What a nanobody needs to hold a charged, ridged face of a TIR domain

What chemical problem does this site pose? The target is a TIR domain-containing protein from the zebra mussel, Dreissena polymorpha; TIR domains typically work in immune signalling by docking onto other proteins. The face in question is built from helices, a strand and loops, and it mixes small greasy patches with acidic and basic side chains lying close together. A binder must cover the greasy parts while giving each charge a suitable partner. The binder here is a nanobody, a single antibody domain with three variable loops, CDR1 to CDR3. The structures and rankings below are all computed; no laboratory binding measurement supports them.

Target sequence: MFQYDAYLSYDDHETSLVVRTIHTKLEVDSNLRLNIRDRDFPLGDINALNIVEAISSSRKTILLLSRHSLKNKWCRFEINIAIIEAITTNRPVTVIVYVEDIPARFLPKEVSKLLQDSPVLDFPKDTDASQNAFWNSLKDCISR

Starting nanobody sequence: EVQLVESGGGLVQAGGSLRLSCVASGIDAMTYMTAWYRQPPGNERDWVATILYGRLYYADSVKGRFTVSRDNAKNTLYLQMNSLEPEDTATYYCWDDDDKIWGQGTLVTVSS

Folding the sequences together gives this model.
Amino acid sequence: MFQYDAYLSYDDHETSLVVRTIHTKLEVDSNLRLNIRDRDFPLGDINALNIVEAISSSRKTILLLSRHSLKNKWCRFEINIAIIEAITTNRPVTVIVYVEDIPARFLPKEVSKLLQDSPVLDFPKDTDASQNAFWNSLKDCISR
Amino acid sequence: EVQLVESGGGLVQAGGSLRLSCVASGIDAMTYMTAWYRQPPGNERDWVATILYGRLYYADSVKGRFTVSRDNAKNTLYLQMNSLEPEDTATYYCWDDDDKIWGQGTLVTVSS
């Protein structure tokens, strides 16, 4: 059906989190298929075609929101492409994960709208209790 | 068929060093993304280090003490472990993300 269970949209400041934690929990531990641009983009090139292909070939697009990603033009582009994908395919596409607290006044209007229509999760702090609940919720959001 | 074999584990005194090896028996294994994990006795497996296209990532607990490297000609992943602490006691596994396979593990025991 889809080549990937999820595409990850992230700023370079979150690359370590993606390669270390998210890859381990979702791919290594749970056998999900992620599209991770630092591993999976041809020649490592960030461009519009690669982003469109990644989002359209993935069941979900996970938006890792940070102050850095909201200022990143490619991350902003990915948000817009995911909105378009949801409209043109009539399916739920986005899952929003906050990797830090972001006051609402800093959110672009397109993100504020997505918050009304998408699952929203907060990346857990270093406690075990919040970790399991988060990973189970995220896997559930990716599956549906 | 790709197989991974770890070696180099053993008993070492705190403050000592060990070098682990992970040899792949398949053609072009461990090309893009490879990693070391460890499982302390009675605990869950923890991520240790990753090589992704030559970029290196380390867990905070090992940063500055461990160095991961790869010899493509020998199809071998290395983990140089320095300044070992008793908390580093674990079975160490290599992971080949290209083929989605684990090695069998090598035990490292660090005594006080």

How does the starting nanobody meet this face? Residues are counted sequentially along each chain, not by an antibody scheme. In the model, binder Met33 (CDR1) lies against target His23 and Arg39. In CDR2, Leu52 covers Asp38 and Arg39, Tyr53 reaches Arg39, Arg55 pairs with Asp38, and Tyr57 rests on Thr15, Ser16 and Val19. In CDR3, Trp95 covers Val28, Asp97 pairs with Arg39, and Lys100 pairs with Glu27. This is the first working design.

What if CDR2 and CDR3 change together, with tyrosine in place of Leu52, aspartate in place of Tyr53 and phenylalanine in place of Trp95?

Prediction: this mutant is predicted to bind much more weakly, so the working design stays as it is. Leu52 had covered target Asp38 and Arg39, Tyr53 had hydrogen-bonded to the backbone of Arg39, and Trp95 had covered Val28. None of the three replacements is placed with confidence, and the mutations cannot be judged separately.

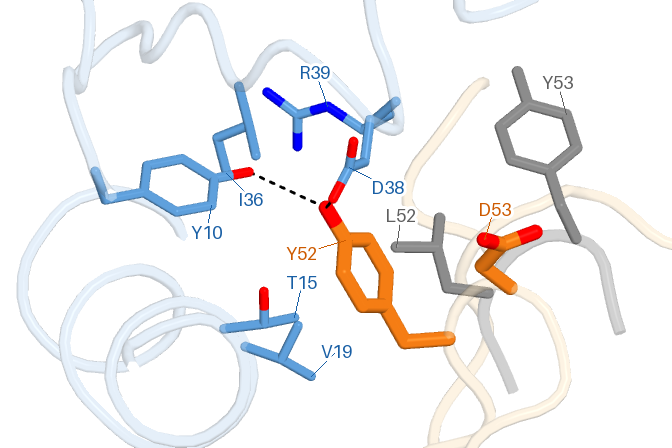
Tyrosine in place of Leu52 and aspartate in place of Tyr53, with the old side chains gray, the new ones orange and target residues, including Val19, Asp38 and Arg39, blue. Throughout, dashed lines are the polar contacts of just the one model drawn; only those that persist from model to model count as bonds in the text.

What does arginine in place of Tyr53, in CDR2, do by itself?

Prediction: it is computed to be favorable, and this mutant becomes the working design. Tyr53 lay against target Arg39 and hydrogen-bonded to its backbone. Arg53 keeps a side-chain hydrogen bond to that backbone and adds one to the backbone of Phe41. A likely reason is that the long, polar arginine can satisfy two backbone positions at once.

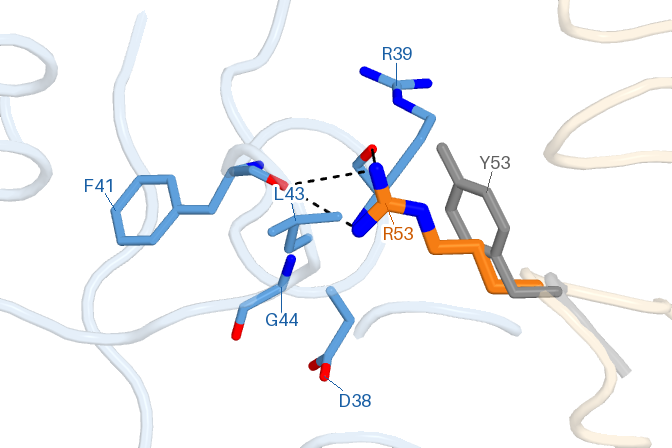
Arginine in place of Tyr53, shown with target Asp38, Arg39, Phe41, Leu43 and Gly44.

How does the working design respond to histidine in place of Leu52, in CDR2?

Prediction: the mutation is predicted to destabilize the complex strongly, and it is not kept. Leu52 rests on target Asp38 and Arg39, whereas the model gives His52 no dependable position. Perhaps a polar ring is a poor substitute for a compact greasy side chain here.

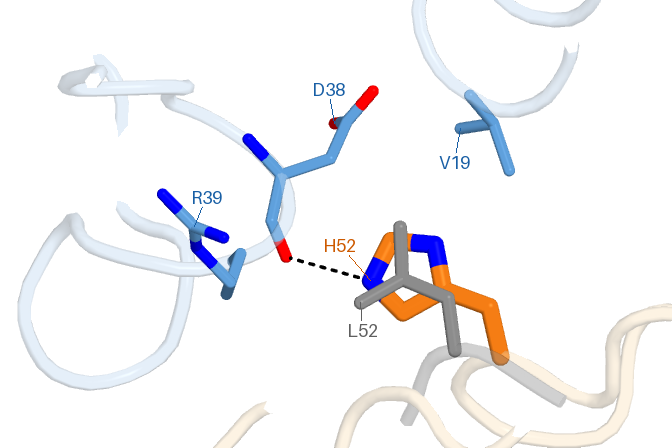
Histidine in place of Leu52, shown with target Val19, Asp38 and Arg39.

Does phenylalanine in place of Tyr57, also in CDR2, alter the outcome, given that it differs only by a missing hydroxyl?

Prediction: yes, the mutant is a better predicted binder and becomes the working design, now carrying Arg53 and Phe57. Both rings touch the same target residues, Thr15, Ser16 and Val19, so the contacts alone do not explain the gain. One inference is that the tyrosine hydroxyl, which has no hydrogen bond to the target in the model, costs something to bury.

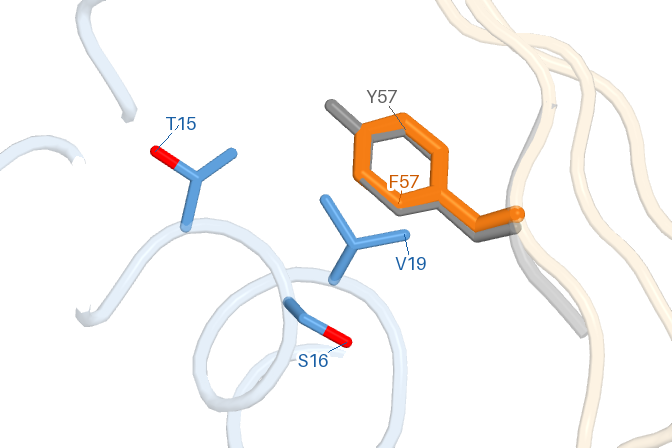
Phenylalanine in place of Tyr57, shown with target Thr15, Ser16 and Val19.

Can a flexible greasy chain do the same job, with methionine in place of Phe57?

Prediction: this mutant is expected to bind far more weakly, and Phe57 stays. Met57 keeps Val19 but loses Thr15 and Ser16. Elsewhere, binder Tyr37 no longer touches target Val28, while binder Glu44 gains a salt bridge with Lys25. The loss probably reflects methionine's lack of a broad, flat ring.

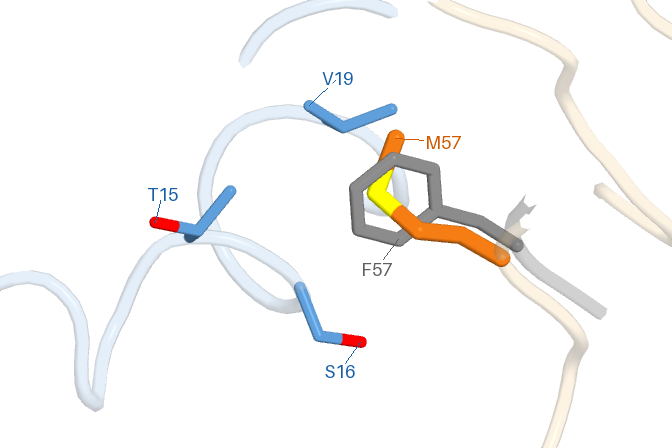
Methionine in place of Phe57, shown with target Thr15, Ser16 and Val19.

What about a positive charge in the middle of CDR2, with arginine in place of Leu52?

Prediction: the mutation is computed to be highly unfavorable, so leucine remains. Leu52 sits against Asp38 and Arg39, but Arg52 has no confidently modelled position. Although Asp38 could attract it, the target's own Arg39 would repel it, which may be part of the problem.

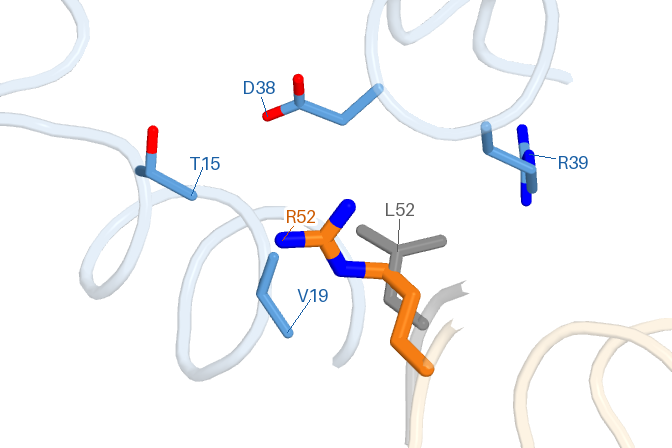
Arginine in place of Leu52, shown with target Thr15, Val19, Asp38 and Arg39.

What follows when three neighbors in CDR2 change at once: tyrosine in place of Arg53, serine in place of Gly54 and serine in place of Arg55?

Prediction: the triple mutant is a much poorer predicted binder, and the working design is unchanged. Tyr53 retains the hydrogen bond to the Arg39 backbone and lies against that residue, but the link to Phe41 goes. Ser55 lacks the charge that let Arg55 pair with Asp38. Position 54 has no steady target contact before or after. The shares of the three mutations remain unknown.

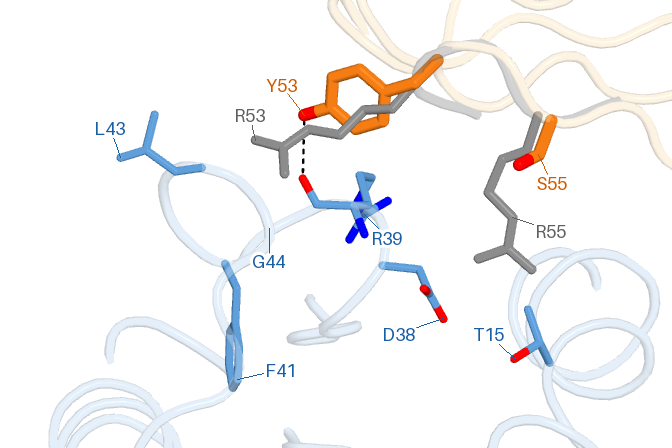
Tyrosine in place of Arg53 and serine in place of Arg55, shown with target Asp38, Arg39 and Phe41.

In CDR3, can an aromatic ring take over from an acid, with phenylalanine in place of Asp97?

Prediction: the mutant is predicted to destabilize the complex by a large margin, and Asp97 is retained. Asp97 forms a salt bridge with target Arg39 and a hydrogen bond to His23, despite sitting near the like-charged Glu27. Phe97 is not confidently placed, and having no charge it cannot replace the salt bridge, a plausible cause of the loss.

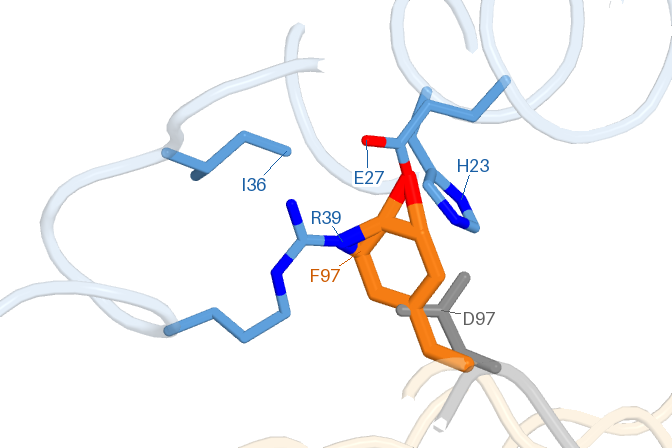
Phenylalanine in place of Asp97, shown with target His23, Glu27, Ile36 and Arg39.

How does the working design fare with valine in place of Leu52, tyrosine in place of Phe57 and serine in place of Ala59, all in or beside CDR2?

Prediction: binding is computed to be far weaker, and none of the three is adopted. Val52 still touches Arg39 but not Asp38, and Tyr57 touches Thr15 and Val19 but not Ser16. Arg53 gains contact with Arg39, while position 59 has no steady contact either way. The shorter valine may simply cover less, though the trio cannot be untangled.

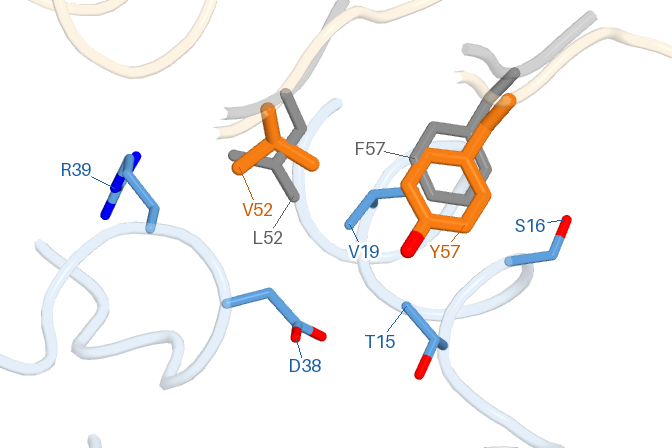
Valine in place of Leu52 and tyrosine in place of Phe57, shown with target Thr15, Ser16, Val19, Asp38 and Arg39.

What if the side chain at position 97 is removed altogether, with glycine in place of Asp97?

Prediction: the mutant is a poorer predicted binder, and the aspartate stays. The salt bridge with Arg39 and the hydrogen bond to His23 disappear, leaving a hydrogen bond from the Gly97 backbone to Arg39. Nearby, Arg53 gains a hydrogen bond to the Asp38 backbone and Trp95 touches His23, but Arg55 loses its salt bridge with Asp38. Losing the negative charge is the likeliest cost.

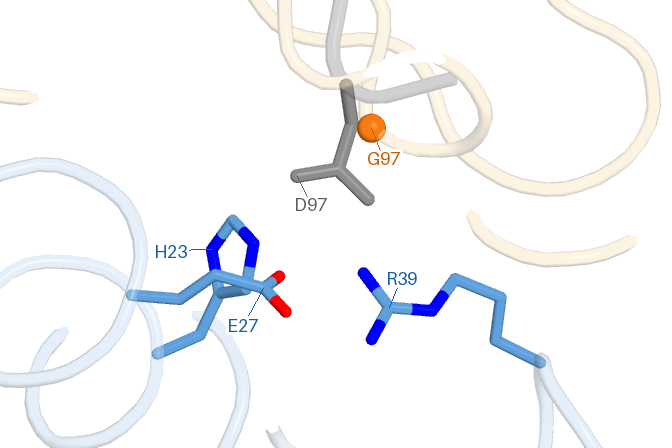
Glycine in place of Asp97, shown with target His23, Glu27 and Arg39.

Does one basic residue serve as well as another in CDR3, with arginine in place of Lys100?

Prediction: there is little or no computed change, so the working design keeps its lysine. Both side chains form a salt bridge with target Glu27. Arg100 adds hydrogen bonds to Asn31 and to nearby backbone, and its like-charged neighbor is Arg33 instead of Arg39. The contacts do not show why these additions bring no clear benefit.

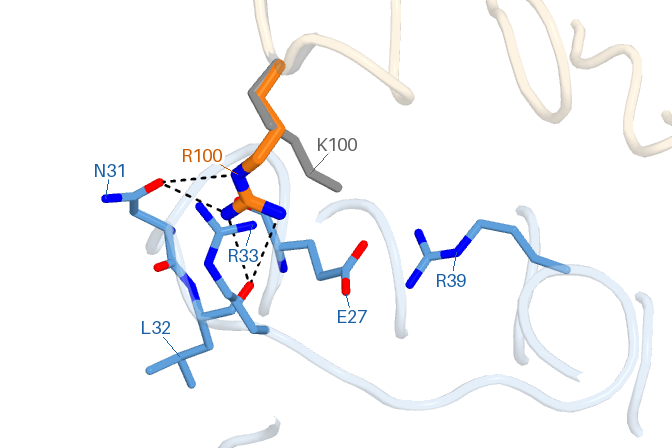
Arginine in place of Lys100, shown with target Glu27, Asn31, Leu32, Arg33 and Arg39.

Would a larger greasy side chain suit position 52, with phenylalanine in place of Leu52?

Prediction: the mutation is computed to be strongly unfavorable, and leucine is kept. Leu52 contacts Asp38 and Arg39, while Phe52 has no reliable modelled position. Since phenylalanine is also greasy, its bulk is the more likely difficulty.

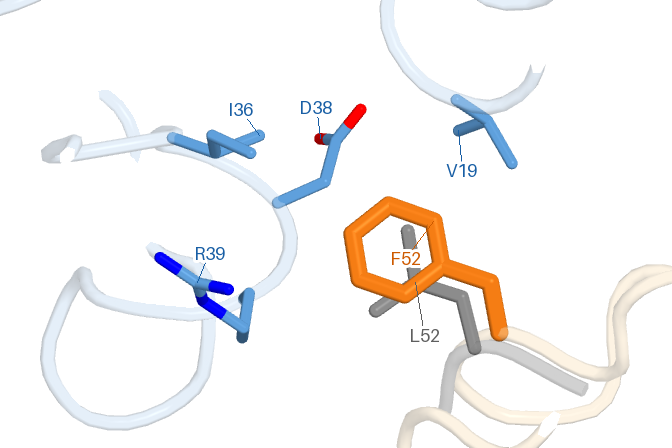
Phenylalanine in place of Leu52, shown with target Val19, Ile36, Asp38 and Arg39.

What happens with glycine in place of Arg53, histidine in place of Arg55 and proline in place of Asp97?

Prediction: this mutant is expected to bind much more weakly, and the working design stands. Before the change, Arg53 reaches the backbones of Arg39 and Phe41, Arg55 pairs with Asp38, and Asp97 pairs with Arg39. Afterward, none of the three positions is modelled with confidence. The combined loss cannot be divided among them.

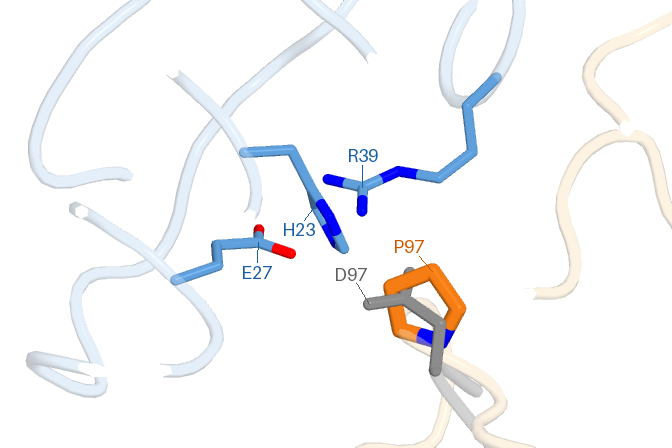
Proline in place of Asp97, shown with target His23, Glu27 and Arg39.

Can an acid in CDR1 stand in for the one in CDR3, with glutamate in place of Tyr32, histidine in place of Ala59 and glycine in place of Asp97?

Prediction: the combination is predicted to bind more weakly, so it is set aside. Glu32 now lies against Arg39, where Tyr32 had no steady contact, but no salt bridge is modelled. His59 only grazes Arg20, and Gly97 has just slight contact with Glu27 and Arg39. Met33 gains Val19, Trp95 gains His23, and Arg53 gains the Asp38 backbone. A plausible reading is that these do not make up for the lost Asp97 charge.

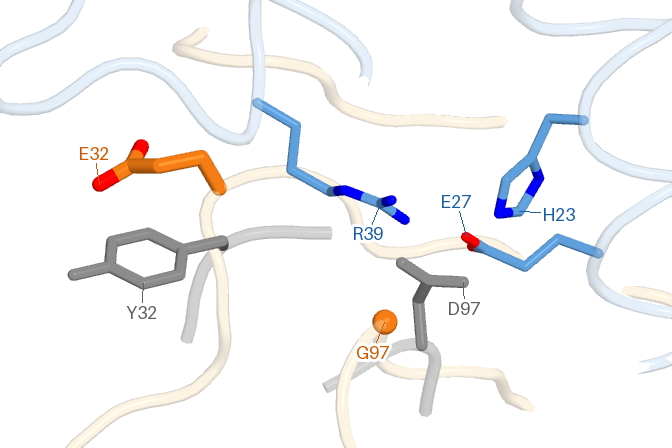
Glycine in place of Asp97 and glutamate in place of Tyr32, shown with target His23, Glu27 and Arg39.

How do serine in place of Thr31, tryptophan in place of Met33 and arginine in place of Lys100 perform together?

Prediction: the mutant is predicted to bind more tightly and becomes the working design. Met33 touched His23 and Arg39; Trp33 keeps both and adds Val19 and Ile36. Arg100 retains the Glu27 salt bridge and hydrogen-bonds to Asn31 and the Leu32 backbone. Position 31 has no steady contact. As arginine at 100 makes little difference alone, the broad tryptophan is a likely contributor, but it is not tested separately.

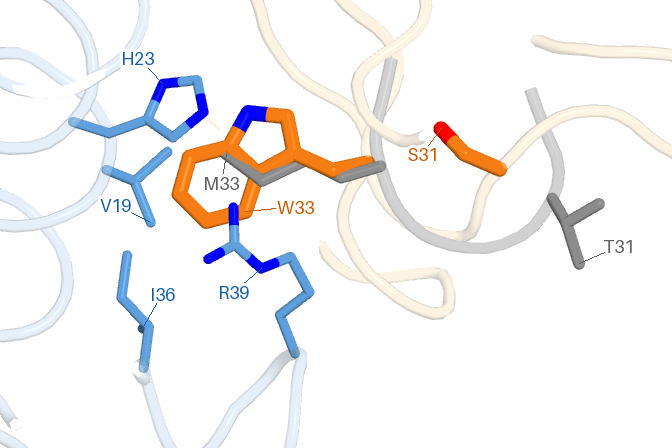
Tryptophan in place of Met33 and serine in place of Thr31, shown with target Val19, His23, Ile36 and Arg39.

Which design ranks best overall? It is this latest one, carrying Ser31, Trp33, Arg53, Phe57 and Arg100, and it is predicted to bind far more tightly than the starting nanobody.

Best design sequence: EVQLVESGGGLVQAGGSLRLSCVASGIDAMSYWTAWYRQPPGNERDWVATILRGRLFYADSVKGRFTVSRDNAKNTLYLQMNSLEPEDTATYYCWDDDDRIWGQGTLVTVSS

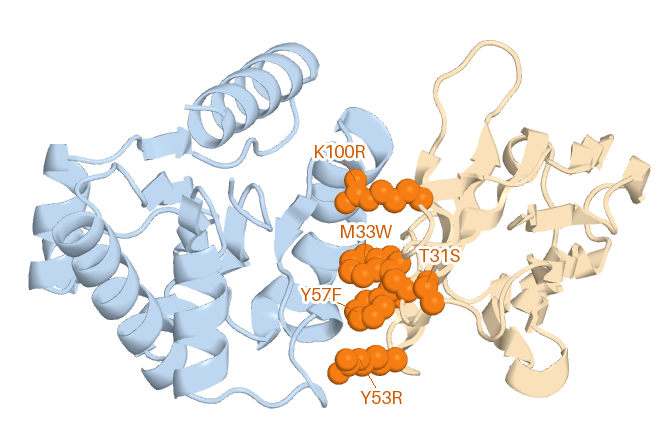
The whole final complex, with the target pale blue, the binder pale orange and the side chains that differ from the start as orange spheres.

What, then, does this target want from a binder? The predictions favor leucine at 52, against Asp38 and Arg39: histidine, arginine and phenylalanine each fare far worse alone, and tyrosine and valine do so in combinations. They favor an aromatic ring at 57, over Thr15, Ser16 and Val19, with phenylalanine ahead of tyrosine and methionine much worse. At 97 they favor an acid facing Arg39 and His23; phenylalanine and glycine both lose ground alone. At 53, arginine reaching the backbones of Arg39 and Phe41 beats tyrosine. A basic residue at 100 suits Glu27, with lysine and arginine about equal by themselves. More tentatively, a broad aromatic at 33 looks helpful over Val19, His23, Ile36 and Arg39, and Arg55 seems worth keeping for Asp38, as both rest on combined changes. What the predictions advise against is swapping Leu52 for something bulkier or charged, or giving up the negative charge at 97.